User: The target is an aldehyde-activating protein from a Rhodospirillaceae bacterium.

Target sequence: MRIDGRCHCGNLGFALETALTWETLRPRECDCSFCRAHAARCVSDPQGRAAIFVADPDRLVRYRFGLRTAAFLLCGNCGVYIGAWAEEEQGGFATLNLRATAHRDRPGAATSYGHETAEGRRARRRKRWTPAELRLGAAPPDAPGTA

Starting minibinder: LHFHFSPAFQRFIEQRQQQRQELRQGPNGAEVAQADLEEAEDFQEELLIQQGQGQDTAEQRRQRQQRRRRRQQVNEQVDQQQDQQQRRRRRQHA

Computed backbone of the complex, before any changes:
């Protein structure tokens, strides 16, 4: 299936391609204060792939906190949090926020990652997060279910 | 509805898929499989608790936290194995 997301103004978006079902995709609600403030419910598929679209790169916020091992991607215009990004040499890994999609009301399980070391976080994200490409200067494609 | 990925990103995905297959067949493959099963079971338990259909005692929270710490150790071993495999592949192709 394909899951399309976008921020409210359309500057940021994503397309996630996954063979997983909703039962196996397993939406997670991290209990850290940042994720709770956004009511974030994130999904990933290590066997899938995603494109992250940024129409105006000057309006992309890459927020880092805590262990600073990933960038949290927010729209600098409308403020919507679309997902977290961990950069690699030839791409990266992402977990994507269902709140920015038509599936915003699907249930997820709360979880805590506060016990992890920096190395443990990087290891888990490489294992569990979606291989993703960050496309600066490319607007999200129009998707009727996400507008 | 499909969109094109760059050739460099397609190679990145292919390399990651090959590495995951090698880890499943490598010396830690059974530990990786067990960690995946535990994570799936913990998710189902946590979802039921969140929906009010399960108990969440202090002992149950402690056991889940212990399992998470053990899975972190497995994930770190996997990263070390992947780093070693990448070095071996570079030597074989250099």
């Amino acid at each position: 299936m394909r899951i399309d997301g976008r921020c409210h103004c359309g500057n940021l978006g994503f397309a996630l391609e996954t063979a997983l079902t909703w039962e196996t995709l397993r939406p997670r609600e991290c209990d850290c204060s940042f994720c709770r403030a956004h009511a974030a419910r994130c999904v990933s598929d290590p066997q899938g792939r995603a494109a992250i679209f940024v129409a105006d790169p000057d309006r992309l916020v890459r927020y880092r906190f805590g262990l600073r091992t990933a960038a949290f991607l927010l729209c600098g215009n409308c403020g919507v949090y679309i997902g977290a990004w961990a950069e690699e040499e030839q791409g990266g890994f992402a977990t994507l926020n269902l709140r920015a999609t038509a599936h915003r009301d699907r249930p997820g399980a709360a979880t805590s990652y506060g016990h992890e070391t920096a190395e443990g976080r990087r290891a888990r994200r490489r294992k569990r997060w979606t291989p993703a490409e960050l496309r600066l200067g490319a607007a999200p494609p129009d998707a009727p279910g996400t507008a | 509805l499909h969109f094109h990925f760059s050739p460099a990103f397609q190679r990145f995905i292919e390399q990651r898929q090959q590495q995951r297959q090698e880890l499943r067949q490598g010396p830690n493959g059974a530990e990786v499989a067990q960690a995946d099963l535990e994570e799936a079971e913990d998710f189902q338990e946590e979802l039921l608790i969140q929906q009010g259909q399960g108990q969440d005692t202090a002992e149950q929270r402690r056991q889940r936290q212990q399992r998470r710490r053990r899975r972190q150790q497995v994930n770190e071993q996997v990263d070390q194995q992947q780093d070693q495999q990448q070095r071996r592949r570079r030597r074989q192709h250099a």

Expert: All structures and outcomes here are computed predictions, not measurements.

User: What does Val78Glu do in the first trial?

Expert: Val78, in the binder's helix 3, has no steady contact with the target. With glutamate there, predicted affinity is much higher. Glu78 lies against target Lys127 and forms a salt bridge, so the gain probably comes from giving an idle position a complementary charge. This becomes the working design.

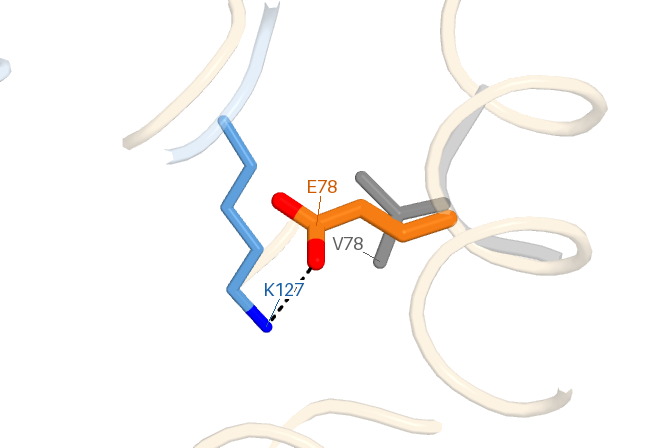
Val78Glu beside target Lys127, with the old side chain gray, the new one orange and target residues blue. Throughout, dashed lines are the polar contacts of just the one model drawn; the text counts only contacts that most of the models share.

User: And Phe43Tyr, in helix 2?

Expert: Phe43 rests on target Arg26, Pro27, Arg28 and Ala109. The modelled interaction gets stronger, and the mutation is kept. Tyrosine preserves those contacts and adds a hydrogen bond to the Pro27 backbone, which likely anchors the ring.

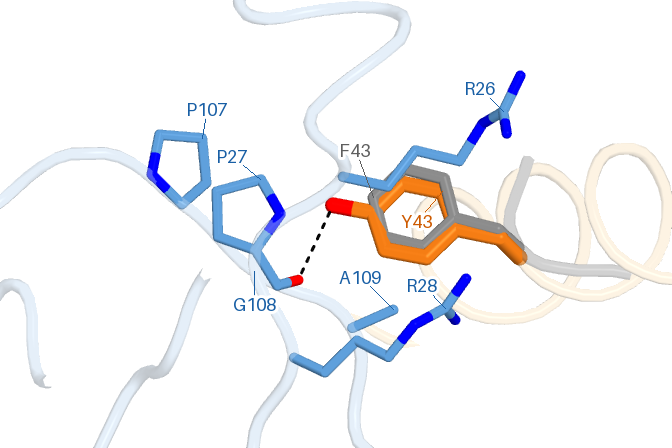
Phe43Tyr with target Arg26, Pro27, Arg28 and Ala109.

User: What about Gln72Glu, in helix 3?

Expert: Gln72 touches target Glu116 and Gly120 and hydrogen-bonds to the Thr117 backbone. Predicted affinity is about the same, so the working design stands. Glu72 instead bonds to target His115 but sits near the negative Glu116, so gains and losses may cancel.

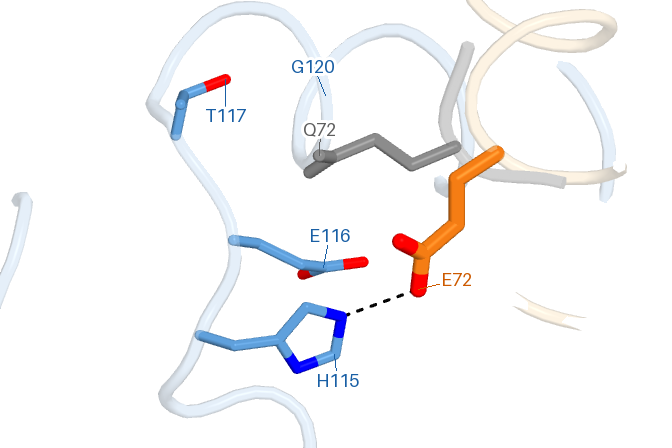
Gln72Glu with target His115, Glu116, Thr117 and Gly120.

User: How does Phe3Leu fare in the N-terminal loop?

Expert: Phe3 lies against target Arg2, Ala15, Ala51 and Phe53. The variant performs comparably in silico and is not adopted. Leucine keeps Arg2 and Ala15 and trades the others for Glu17, to which its backbone hydrogen-bonds. An aromatic ring seems optional here.

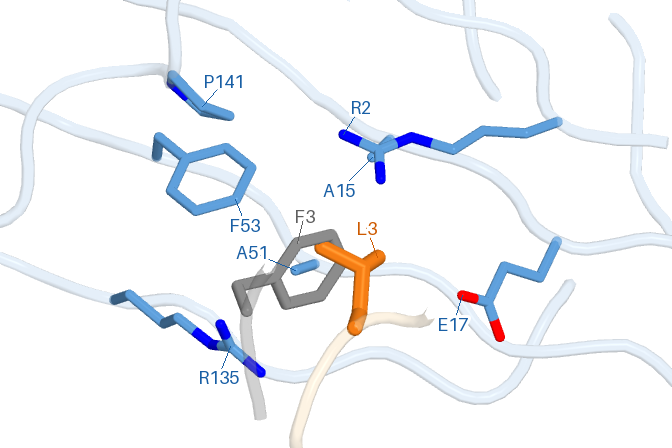
Phe3Leu with target Arg2, Ala15, Glu17, Ala51 and Phe53.

User: What if Leu1Glu, Phe9Tyr, Arg16Tyr and Asp36Gln come together?

Expert: Leu1 touches target Pro141 through Ala143, and its backbone bonds to Arg2. In helix 1, Phe9 covers target Arg49 and Pro131 through Glu133, while binder Arg16 meets target Phe93 and Pro131 and bonds to the backbones of Arg126 and Lys127. Asp36, in helix 2, forms salt bridges with target Lys127 and Arg128.

The combination underperforms by a wide margin in silico and is dropped. Glu1 keeps only the backbone bond, and Gln36 loses the salt bridges. Both tyrosines retain their packing, with Tyr9 gaining a bond to target Pro131 and Tyr16 losing the one to target Lys127. Removing an acid from this basic patch is a plausible cause, but no mutation is isolated.

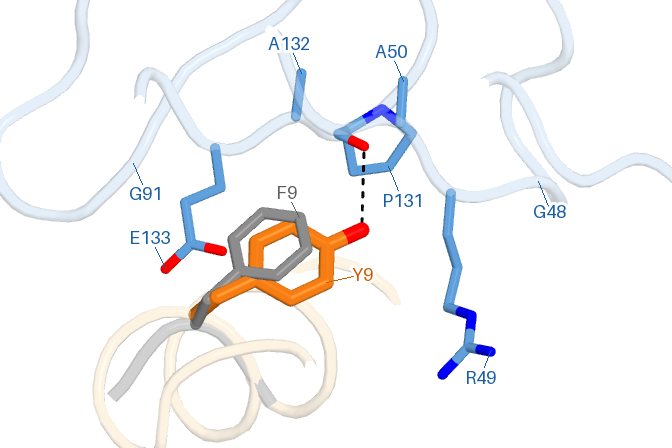
Phe9Tyr with target Arg49, Pro131, Ala132 and Glu133.

User: What happens with Glu46Asn, in helix 2?

Expert: Glu46 sits against target Ala109 and Ala110. The modelled interaction holds level, and Glu46 stays. The shorter asparagine hardly reaches either alanine, suggesting that this contact contributes little.

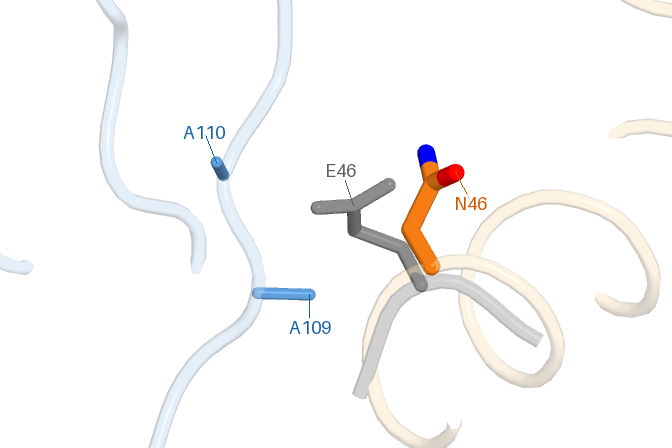
Glu46Asn with target Ala109 and Ala110.

User: And Phe5Tyr, in the N-terminal loop?

Expert: Phe5 covers target Arg49, Ala50 and Ala51. There is no real change in predicted affinity, so the mutation is set aside. Tyrosine keeps that packing and hydrogen-bonds to target Glu17. The bond may only repay the cost of taking the hydroxyl out of water.

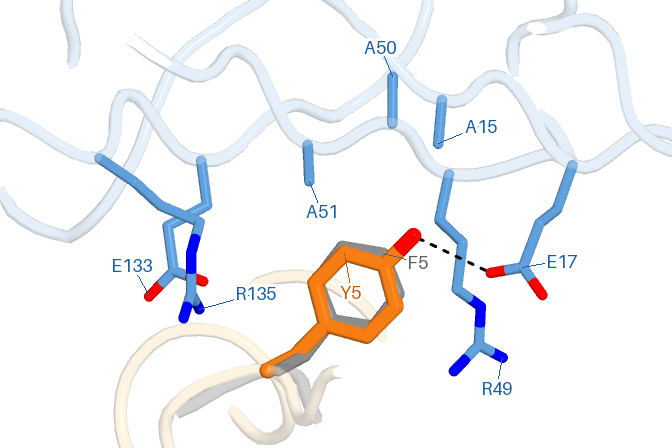
Phe5Tyr with target Glu17, Arg49, Ala50 and Ala51.

User: How about Ala8Val, Arg20Thr, Arg69Gln and Asn75Phe in one trial?

Expert: In helix 1, Ala8 grazes target Gln90, and Arg20 touches target Pro46 and bonds to the Lys127 backbone. In helix 3, Arg69 leans on target His115, and Asn75 touches target Ala123 and bonds to Lys127.

Predicted affinity is lower, and the working design stays. Val8 settles against target Gln90 and Phe75 against target Arg124, Lys127 and Arg128, but binder Thr20 and Gln69 largely lose contact. The new packing may not make up for the lost hydrogen bonds, though the individual effects cannot be separated.

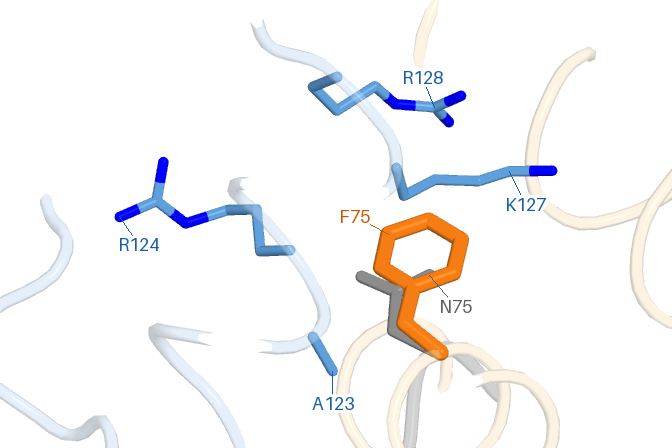
Asn75Phe with target Ala123, Arg124, Lys127 and Arg128.

User: What does Gln17Leu do in helix 1?

Expert: Gln17 only brushes target Gln47. In silico the result is roughly a tie, so glutamine remains. Leucine makes equally faint contact, suggesting a peripheral position.

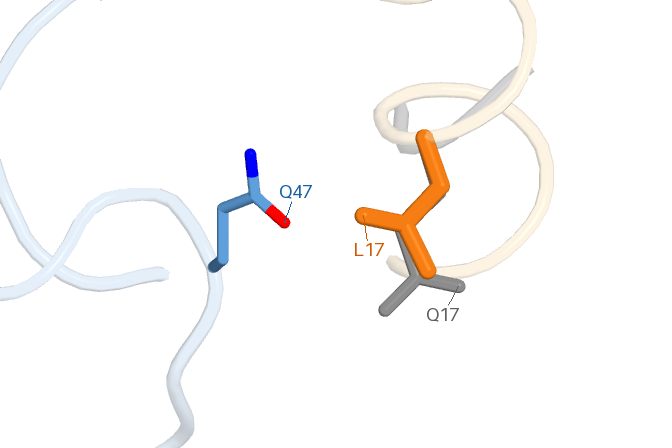
Gln17Leu with target Gln47.

User: And Phe9His, Gln50Arg, Glu76Arg and Gln82Glu together?

Expert: Phe9 lies on target Arg49 and Pro131 through Glu133. Gln50, in helix 2, rests along target Ala109 and Ala110 and bonds to the Gly108 and Ala110 backbones. In helix 3, Glu76 bonds to target Thr117 and Gly120, and Gln82 grazes target Arg126.

The modelled interaction gets much weaker, and the set is discarded. The binder shifts, with His9 moving to target Gln90 through Gly92. Arg50 pairs with target Glu29 but approaches the positive Arg41, while binder Arg76 and Glu82 make no lasting contact. Losing the hydrophobic phenylalanine may unseat helix 1, although the charge changes could also be responsible.

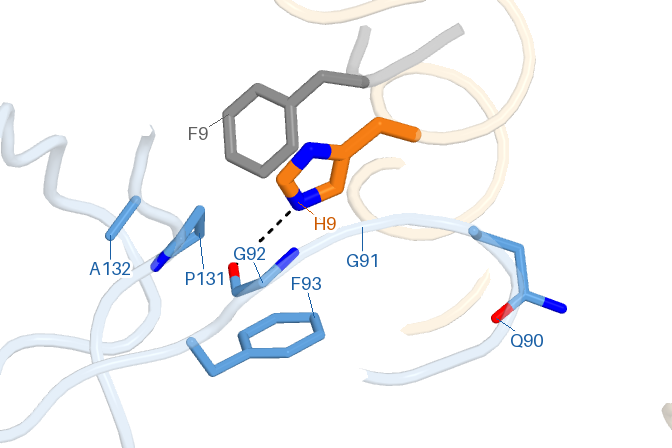
Phe9His with target Gln90, Gly91, Gly92 and Pro131, the old binder laid onto the new pose.

User: What about Tyr43Arg?

Expert: Tyr43 sits on target Arg26, Pro27, Arg28 and Ala109 and bonds to the Pro27 backbone. Predicted affinity is far lower, so tyrosine stays. The variant cannot be placed reliably, leaving no new contacts to read. Probably a positive side chain is a poor substitute for a ring among target arginines.

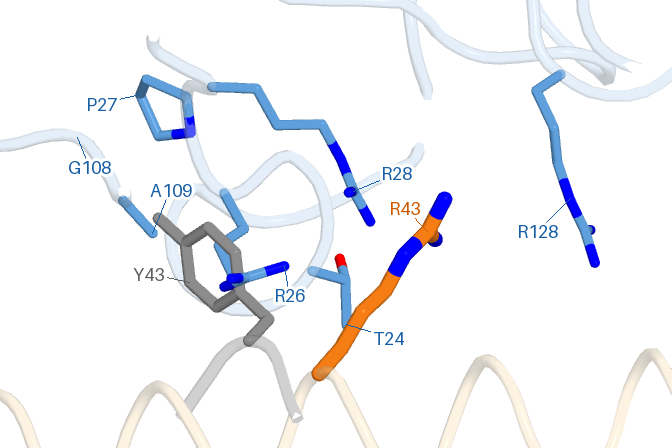
Tyr43Arg with target Arg26, Pro27, Arg28 and Ala109.

User: And next door, Gln44Ser?

Expert: Gln44 scarcely reaches target Glu23. The modelled interaction is essentially unchanged, and the mutation is left out. Serine has no steady contact, but there was apparently little to lose.

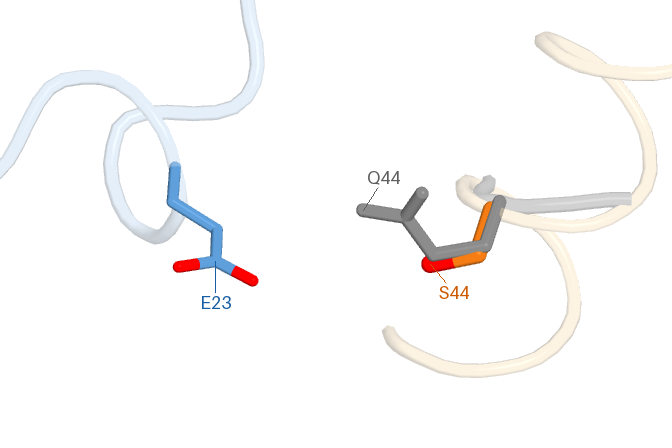
Gln44Ser with target Glu23.

User: What comes of Phe3Trp, Ile13Leu, Glu39Asp and Gln86Glu?

Expert: Phe3 touches target Arg2, Ala15, Ala51 and Phe53, and Ile13 in helix 1 meets target Arg49 and Pro131. Glu39 in helix 2 pairs with target Arg28 and Arg128, while Gln86 in helix 3 skims target Arg126.

The variant about matches the working design in silico and does not replace it. Trp3 additionally reaches target Arg135 and Pro141, Leu13 and Asp39 keep their positions' partners, and Glu86 remains marginal. Preserving each contact's chemistry probably explains the tie.

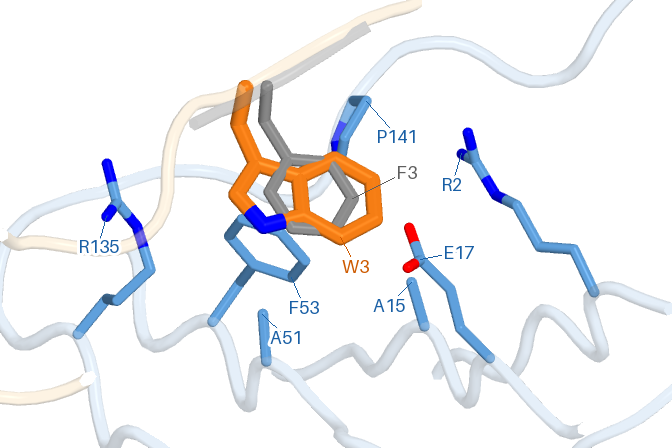
Phe3Trp with target Arg2, Ala15, Ala51, Phe53, Arg135 and Pro141.

User: How does Glu76His do?

Expert: Glu76 hydrogen-bonds to target Thr117 and the Gly120 backbone. Predicted affinity hardly moves, and glutamate is retained. Histidine gives up those bonds and rests on target Glu119, so they appear dispensable or replaceable.

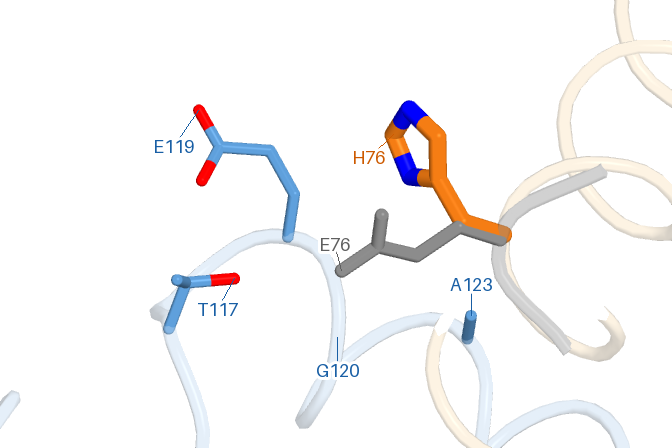
Glu76His with target Thr117, Glu119 and Gly120.

User: And Asp83Trp, further along helix 3?

Expert: Asp83 forms salt bridges with target Arg122 and Arg126. The modelled interaction is about as strong as before, and the working design stands. Tryptophan finds no steady partner, and binder Asp79 also loses its bridge to target Arg122. The contacts do not explain why these losses are tolerated.

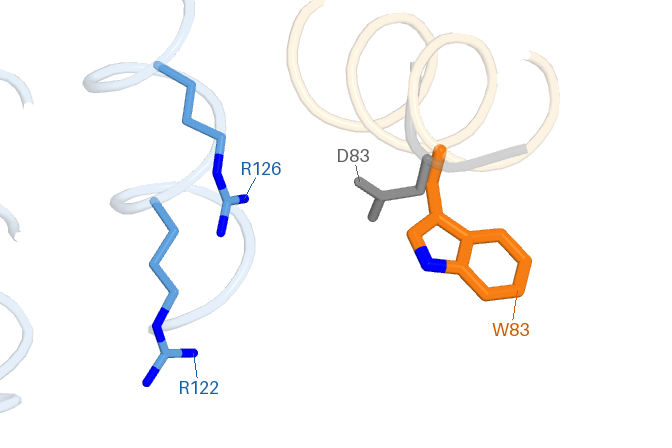
Asp83Trp with target Arg122 and Arg126.

User: What about Phe3Leu, Val32Ile, Ala40Glu and Gln85Leu together?

Expert: Phe3 contacts target Arg2, Ala15, Ala51 and Phe53. In helix 2, Val32 just reaches target Lys127 and Ala40 grazes target Arg26. Gln85, in helix 3, has no steady partner.

This variant outperforms the working design in silico, and all four mutations carry forward. Glu40 lies against target Arg26 and forms a salt bridge. Leu3 touches target Arg2, Ala15 and Glu17, while binder Ile32 and Leu85 add no firm contact. Since Phe3Leu alone is neutral, the new bridge is the likeliest explanation, though Ala40Glu is not tested separately.

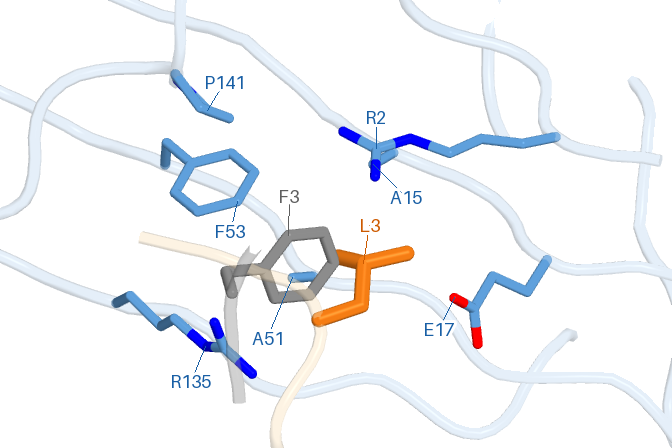
Phe3Leu with target Arg2, Ala15, Glu17, Ala51 and Phe53.

User: What does Asp79Ile do in helix 3?

Expert: Asp79 bridges to target Arg122 and Arg126 and touches Ala123. The modelled interaction gets weaker, so aspartate stays. Isoleucine lies against Ala123 and Arg126 but cannot pair with a charge, which suggests that packing alone is not enough here.

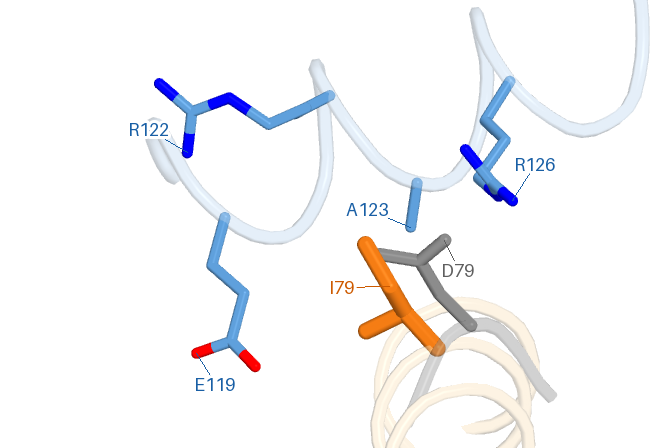
Asp79Ile with target Arg122, Ala123 and Arg126.

User: And Phe5Ala, Phe9Met, Glu39Arg and Gln72Thr?

Expert: Phe5 covers target Arg49 through Ala51 and Glu133, and Phe9 covers target Pro131 through Glu133. Glu39 pairs with target Arg28 and Arg128, while Gln72 touches target Glu116 and Gly120 and bonds to Thr117.

The variant underperforms heavily in silico and is not kept. No dependable binding pose emerges. Removing both rings and reversing a charge beside target arginines could each be costly, but their shares are unknown.

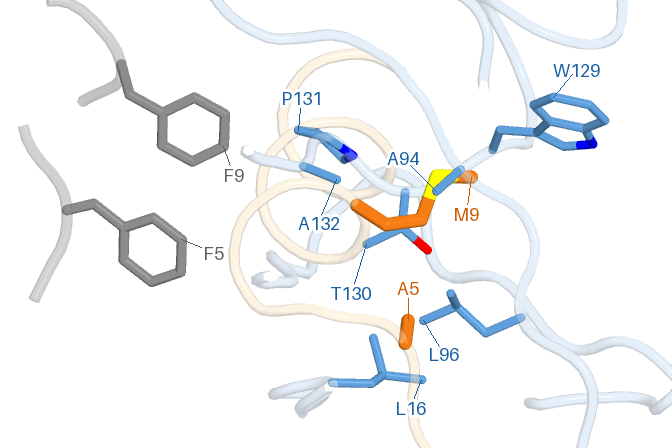
Phe9Met and Phe5Ala with target Trp129, Pro131 and Ala132, the variant laid onto the earlier design's pose.

User: Which design is best overall?

Expert: It is the working design carrying Phe3Leu, Val32Ile, Ala40Glu, Phe43Tyr, Val78Glu and Gln85Leu. Its predicted affinity is much higher than the starting design's, and its interface is modelled with confidence.

Final sequence: LHLHFSPAFQRFIEQRQQQRQELRQGPNGAEIAQADLEEEEDYQEELLIQQGQGQDTAEQRRQRQQRRRRRQQVNEQEDQQQDQLQRRRRRQHA

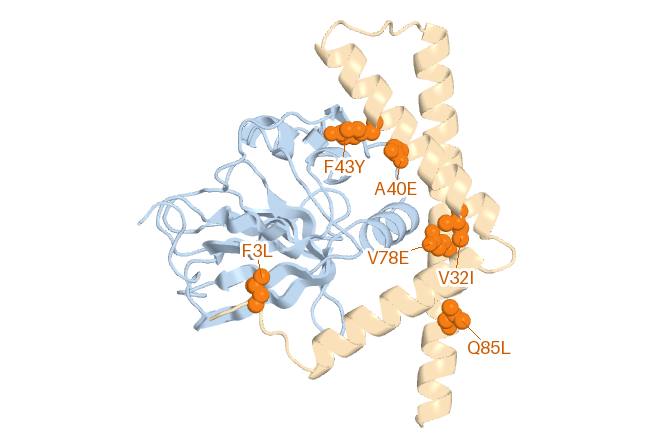
The final complex, with the target pale blue, the binder pale orange and side chains that differ from the start as orange spheres.

User: So what does this target want from a binder?

Expert: The predictions favor acids facing its lysine and arginine side chains. Single mutations support binder Glu78 against target Lys127 and binder Asp79 against target Arg122 and Arg126. Combined mutations suggest, less firmly, acids at binder positions 36, 39 and 40. At position 43 the predictions favor tyrosine, whose ring packs while its hydroxyl reaches the target backbone.

Binder Phe5 and Phe9 supply hydrophobic packing, and Arg16, Arg20, Gln50 and Asn75 supply hydrogen bonds. These seem worth preserving, though the evidence comes from grouped mutations, and tyrosine also serves at position 5. Positions 3, 17, 44, 46, 72, 76 and 83 tolerate the single mutations tried, so not every modelled contact matters.

The predictions disfavor arginine at position 43 and a hydrophobic replacement for Asp79. More tentatively, they argue against neutralizing or reversing the acids at positions 36 and 39, or stripping the rings from positions 5 and 9.